Designing a minibinder against a CesT-family chaperone from Shewanella

The target is a Shewanella protein of the Tir chaperone (CesT) family, and the sequence used here may represent just one domain of it.

Target sequence: MSEQYKQAISSLYKALSLTMPEIEKITSLQIGEQVAHITEHPEGQLLMFSDIGVIDNFNLTELLKLNMFSQSVYKPVIGLDTHSNSAVIWSRQSLSNGASELVYQQLEQLSQASDIAIDSVKEGAVVITEPSFDVNRFRV

The starting design is a 79-residue minibinder: QSLRLIGSFQSADGKIRIRAYLEENYDEDGKYYTITIFIYYKDENGEPYVDIFTFKFDENGRLLEFRARRRRISPVKNQ

Predicted complex (target, then binder):
Amino acid sequence: MSEQYKQAISSLYKALSLTMPEIEKITSLQIGEQVAHITEHPEGQLLMFSDIGVIDNFNLTELLKLNMFSQSVYKPVIGLDTHSNSAVIWSRQSLSNGASELVYQQLEQLSQASDIAIDSVKEGAVVITEPSFDVNRFRV
Amino acid sequence: QSLRLIGSFQSADGKIRIRAYLEENYDEDGKYYTITIFIYYKDENGEPYVDIFTFKFDENGRLLEFRARRRRISPVKNQ
Repeated sequence: MSEQYKQAISSLYKALSLTMPEIEKITSLQIGEQVAHITEHPEGQLLMFSDIGVIDNFNLTELLKLNMFSQSVYKPVIGLDTHSNSAVIWSRQSLSNGASELVYQQLEQLSQASDIAIDSVKEGAVVITEPSFDVNRFRV
Repeated sequence: QSLRLIGSFQSADGKIRIRAYLEENYDEDGKYYTITIFIYYKDENGEPYVDIFTFKFDENGRLLEFRARRRRISPVKNQ
């Protein structure tokens, strides 16, 4: 993992007033009931992603509406992990931008987009985080 | 449709940080605006939280929707 990545994680933890751990290939932050996973993939790119639950819990038309392009290059995308049958929200940006502010914004955008996506859960459905979602499958 | 940071503030003692975003969007009813406010603080036990307020307005500035959520922030061990 690059020094730019380590700097990005350190800056984020400082901005959140969190005690900095040993920086590993994947950094994970729980924000409420959601866990944001952060890694460098591909090299020079900061990937953030979160499992937001089994895809069957969601209104697919509403999820597709959320995926419409925008002027923001950091807008999260909603995908399907077919291995776990989970909806995964993710975004990626270049570390060459060098700005800790952009990493903080990326996390805020992911958190906000996750909240909106979860609101598309079918009425009466129980929101279940898929127990088989293994973040280590995305360790590179 | 850009999510724009329109404000970033920190209290003098550093205990409270506020960040605000404006986003312009479109749906089947036309243009609408979203304002999202993140408020970062620690509770009485020192646990870090973020309160998230989302306001949705129509193109004429009428409030259509409001959400408030409180979320605890914690590192997660990858074991």

The site on the target includes a helical face running from E101 to D119, a strand and loop from S28 to G32, a hydrophobic patch around L16 and L18, and a loop at S70 to S72. The binder lays its sheet across the helical face and pairs its fifth strand with the target's strand. All structures and effects described here are computed predictions, assessed at the interface, and none has been measured.

Each mutant is made from, and compared with, the parent sequence, meaning the best design so far. Substitutions are always in the binder, and residues belong to the binder unless identified as the target's.

1. Q1->D and L3->T, at the N-terminus and in the first strand, improve predicted binding. Q1 only grazes target Q71, whereas D1 forms a backbone-to-backbone hydrogen bond with it. T3 gives up most of the leucine's packing on target Q109, and V76 loses its packing on target L29. A better anchored terminus may outweigh these losses, though neither substitution is tested alone. This mutant becomes the parent sequence.

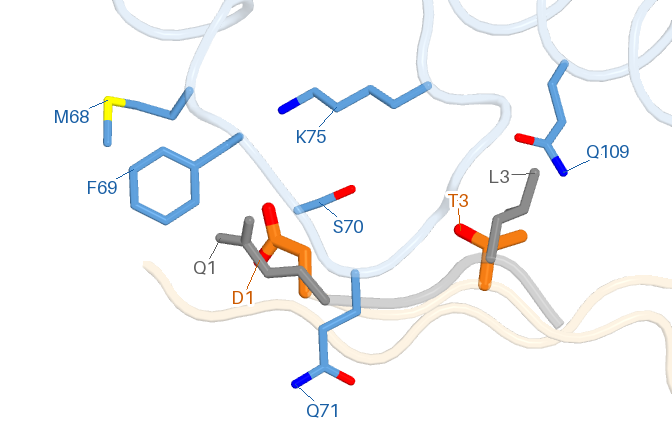
Q1->D and L3->T near target S70, Q71 and Q109, with old side chains in gray, new ones in orange and target residues in blue. The close-ups each come from a single predicted structure, whose polar contacts are dashed; only those that persist from model to model count as bonds in the text.

2. With D1->N and R67->S, predicted binding is essentially unchanged. N1 keeps the backbone bond to target Q71 and adds one to target S70. In the fifth strand, S67 loses the arginine's salt bridge to target D119, while nearby R69 gains one to target D115. Gains and losses may cancel, and the parent sequence stays.

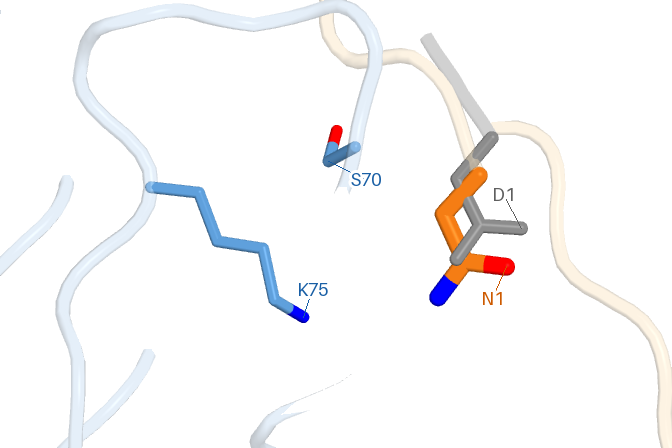
D1->N beside target S70 and K75.

3. The mutant carrying Y21->K and E23->D, both in the second strand, ranks lower. Y21 packs on target Q105 and E108 and hydrogen-bonds to E108. Lysine offers a salt bridge to target E108 and a hydrogen bond to target Q112, but loses the ring's packing. Position 23 has no steady contact in either form, so the missing ring is the likelier cause.

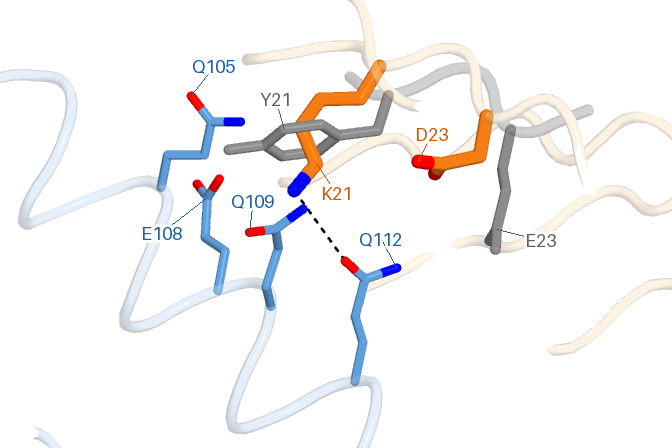
Y21->K and E23->D with target Q105, E108, Q109 and Q112.

4. G14->K together with R69->Q is predicted to impair binding. Loop position 14 makes no lasting contact before or after. R69, in the fifth strand, forms a salt bridge with target D119, while the neutral glutamine merely brushes target D115. This acidic stretch of helix probably favors a positive partner.

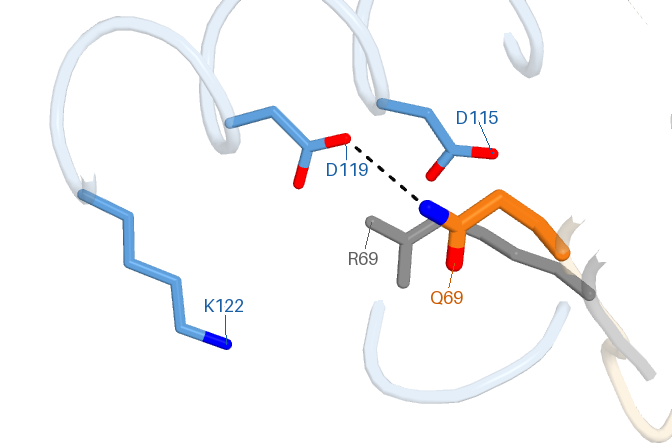
R69->Q near target D115, D119 and K122.

5. F38->Y and V50->I, in the third and fourth strands, make the design much less likely to bind, by the model. Y38 still packs on target E108 and adds a hydrogen bond to its backbone, while I50, like the valine, scarcely reaches target I31. The contacts do not explain so large a drop. Both side chains grow, so crowding is one possibility.

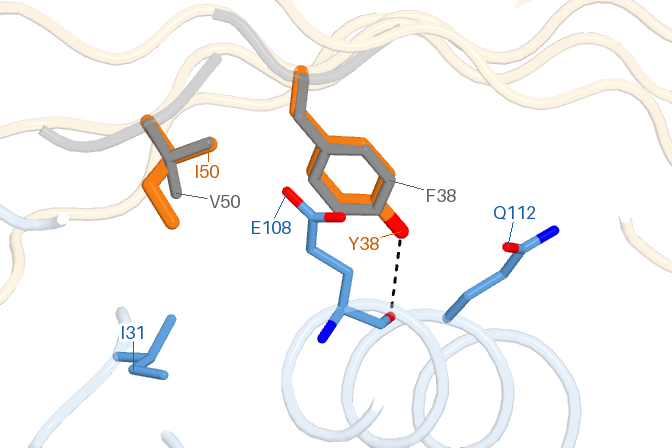
F38->Y and V50->I with target I31, E108 and Q112.

6. Predicted binding is reduced by Y21->N and P48->Y. Asparagine preserves the hydrogen bond to target E108 but not the tyrosine's packing, and R19 also stops packing on that residue. In the fourth strand, Y48 gives up the proline's contact with target L18 and only skims target L16. Lost packing at either position could be responsible.

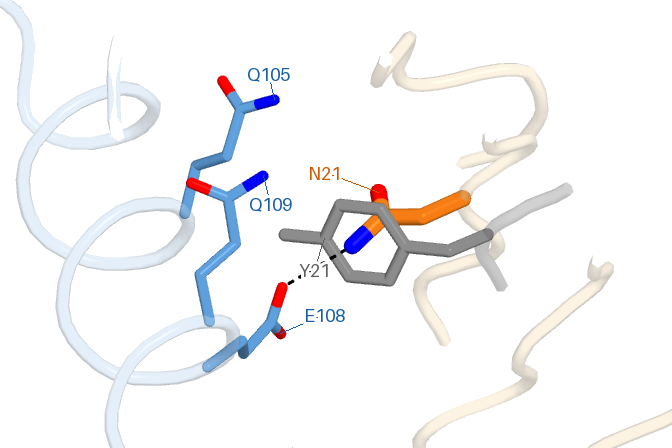
Y21->N facing target Q105, E108 and Q109.

7. The pair S74->D and N78->L ranks worse. Position 74, in the fifth strand, keeps its backbone pairing with target Q30. In the C-terminal tail, N78 hydrogen-bonds to target S28 and packs on target V135, and leucine instead packs on target I26 and S28. The cause is unclear, although an added negative charge may sit poorly against this acidic target.

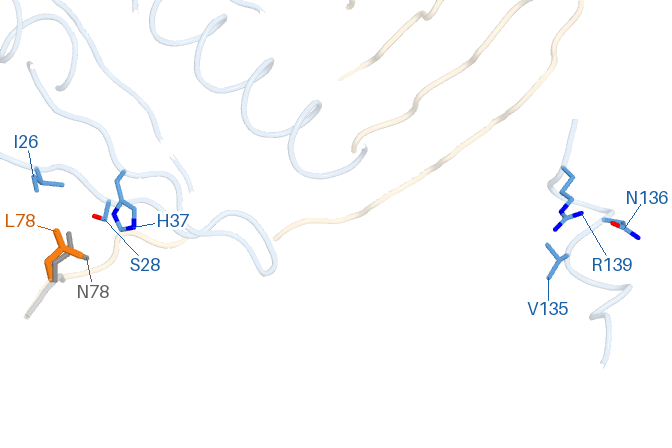
N78->L among target I26, S28, H37 and V135.

8. Combining Y21->N with I52->D greatly reduces predicted binding. N21 again keeps only the hydrogen bond to target E108. I52, in the fourth strand, lies lightly against target S111 and D115, and aspartate there puts a negative charge close to target D115. Repulsion probably compounds the loss of the ring, despite new hydrogen bonds from S2 to target Q71 and S72.

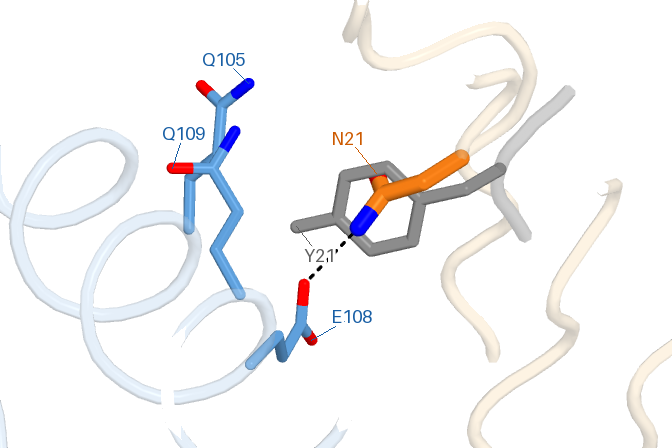
Y21->N with target Q105, E108 and Q109.

9. The triple mutant E28->D, R71->K and N78->D ranks higher. In the fifth strand, K71 retains the arginine's packing on target I31 and G32 and its salt bridge to target D115, and adds a hydrogen bond to target S111. R69 also engages target D115, and F38 packs on target Q112. Neither D28 nor D78 makes a steady contact here, so the N78 contacts seem dispensable. Lysine's fit is a plausible, though unisolated, source of the gain. All three substitutions enter the parent sequence.

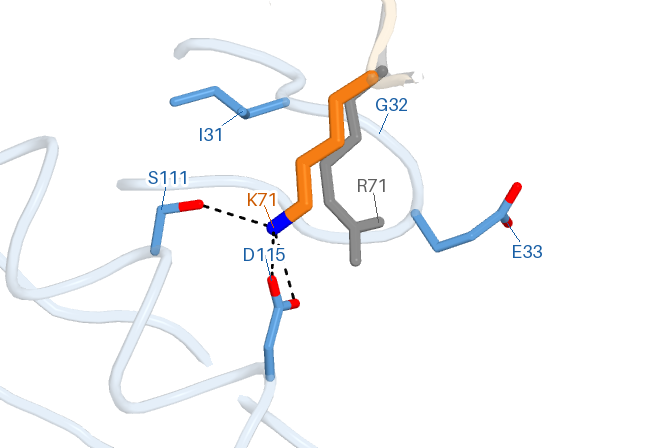
R71->K with target I31, G32, S111 and D115.

10. With D1->K, R17->F and Y21->N, the design ranks far lower. K1 loses the backbone bonds to target S70 and Q71, and N21 now hardly meets target E108. F17, in the second strand, packs on target Y104 as the arginine does. Weakening the terminus and the helical contact together may account for the size of the drop.

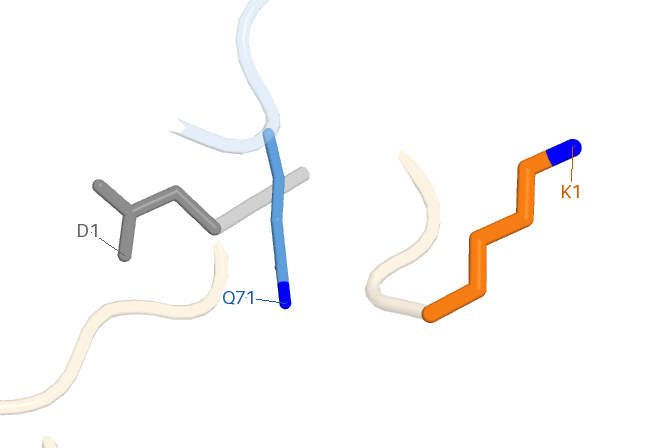
D1->K near target Q71, with the parent binder laid onto the mutant's pose.

11. P48->L and R72->K are predicted to improve binding. Proline packs on target L18, while leucine reaches both target L16 and L18, a natural match of aliphatic side chains. K72 keeps the backbone bond to target G32. Elsewhere, L5 gains packing on target Q105 and T54 loses a hydrogen bond to target Q112. Fuller coverage of the hydrophobic patch is the likeliest explanation, and this mutant is the new parent sequence.

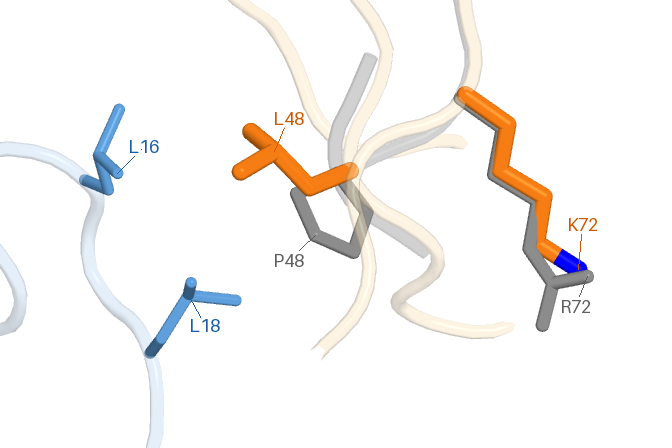
R72->K and P48->L, with target L16 and L18.

12. Y40->G with S74->R is predicted to impair binding severely. Y40, in the third strand, packs on target L16 and Y104 and hydrogen-bonds to target E108, and glycine leaves almost none of this. R74 keeps the backbone pairing with target Q30 and adds packing on it, while R69 loses its hold on target D115. The gap left by the tyrosine probably matters most.

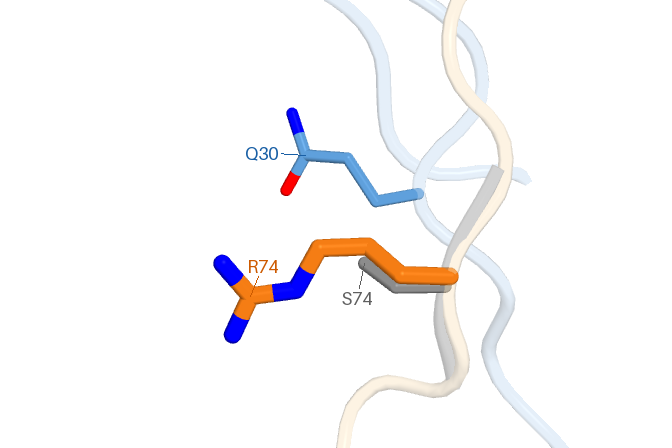
S74->R beside target Q30.

13. After D1->R and R17->Y, the design is less likely to bind, by the model. R1 keeps the backbone bond to target Q71, but packs on target S70 instead of hydrogen-bonding to it. Y17 still packs on target Y104, yet lacks the bond that R17 makes to the backbone of target A15 in this parent. Either lost bond could contribute.

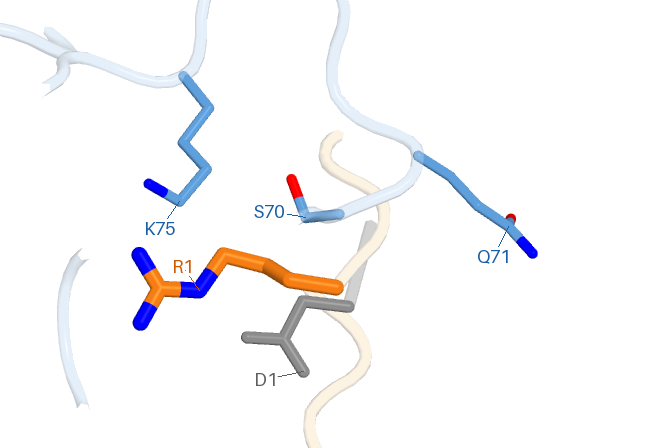
D1->R near target S70, Q71 and K75.

14. K72->F and S74->K leave predicted binding about the same. Both positions keep their backbone bonds, to target G32 and Q30 respectively, and K74 adds packing on the latter. Strand pairing uses main-chain atoms, which probably explains why such different side chains are tolerated. The parent sequence is retained.

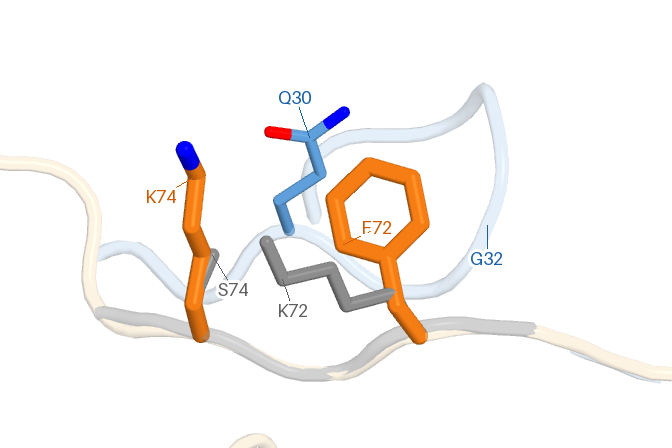
K72->F and S74->K along target Q30 and G32.

15. The mutant with L48->F and I73->S ranks far worse. The model cannot place it on the target with confidence, so its contacts cannot be interpreted. In the parent, L48 covers target L16 and L18, and I73 lies lightly against target L18, Q30 and I31. A bulky ring at 48, a small polar residue at 73, or both may disturb this hydrophobic region.

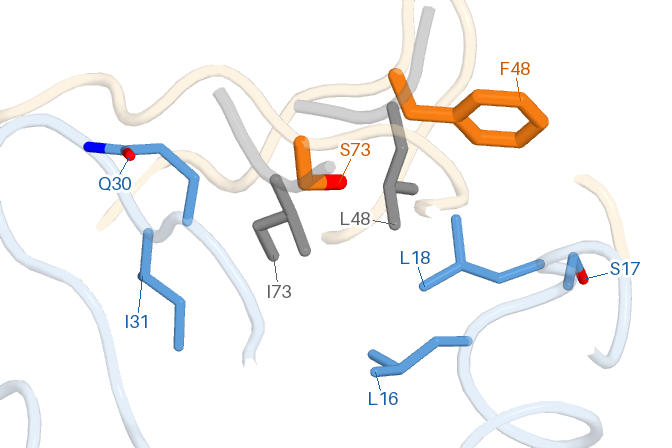
L48->F and I73->S near target L16, L18, Q30 and I31, with the mutant laid onto the parent's pose.

16. S2->G, N25->D and D29->N have no clear effect on predicted binding. G2 gains a backbone bond to target Q71, D25 begins to pack on target S70 and Q71, and loop position 29 still has no steady contact. Meanwhile, L5 loses its packing on target Q105 and F38 on target Q112. These changes may offset one another, and the parent sequence stands.

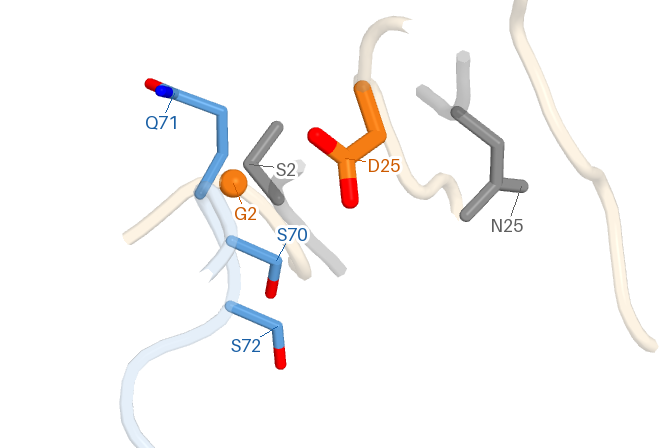
S2->G and N25->D at target S70, Q71 and S72.

17. D1->E, R17->M and R67->Y reduce predicted binding. E1 still bonds to target S70 and Q71. M17 packs on target Y104 but loses the bond to target A15, and Y67 loses the salt bridge to target D119. Since mutant 2 tolerates the loss of that bridge, suspicion falls on position 17, though serine and tyrosine need not behave alike at 67.

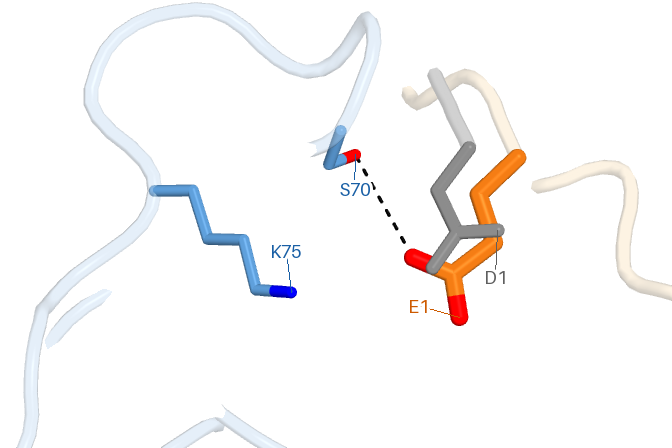
D1->E beside target S70 and K75.

18. With S2->Y, Y21->S and Y40->M, the design ranks much lower. Y2 makes only a glancing contact with target S72, and S21 has no steady contact at all. M40 preserves packing on target L16 and Y104 but cannot replace the hydroxyl's bond to target E108. Removing both tyrosines that grip this glutamate probably explains the fall.

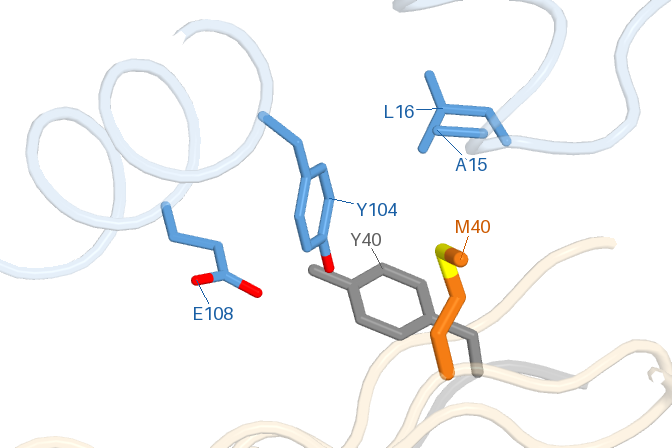
Y40->M with target A15, L16, Y104 and E108.

The best design is mutant 11, which carries Q1->D, L3->T, E28->D, P48->L, R71->K, R72->K and N78->D. It ranks far higher than the starting design, and its interface is predicted with confidence.

Final sequence: DSTRLIGSFQSADGKIRIRAYLEENYDDDGKYYTITIFIYYKDENGELYVDIFTFKFDENGRLLEFRARRKKISPVKDQ

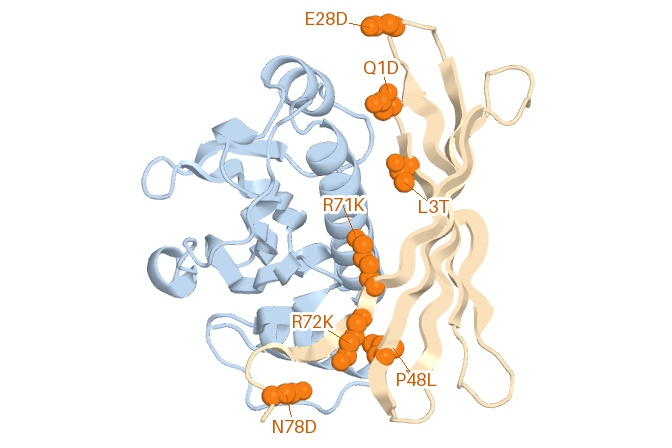
The final complex, with the target in pale blue, the binder in pale orange and side chains that differ from the start as orange spheres.

Because substitutions always come in groups, the lessons for single positions are inferences. On the target's helical face, the predictions favor tyrosines at 21 and 40, which combine ring packing with hydrogen bonds to target E108. They are supported by phenylalanine at 38, arginine at 19 bridging target E101 and E108, and arginine at 17 reaching target Y104 and A15. Target D115 and D119 call for positive partners, especially R69 and K71, while R67 appears less important. The patch at target L16 and L18 suits leucine at 48, with isoleucine kept at 73.

The predictions also favor preserving backbone bonds from positions 72, 74 and 76 to the target's strand, where side chains at 72 and 74 have some freedom, and from aspartate or asparagine at position 1 to target S70 and Q71. They disfavor replacing either key tyrosine or R17, removing the charge at 69, placing an acid at 52, putting an aromatic ring at 48, and enlarging 38 and 50 together.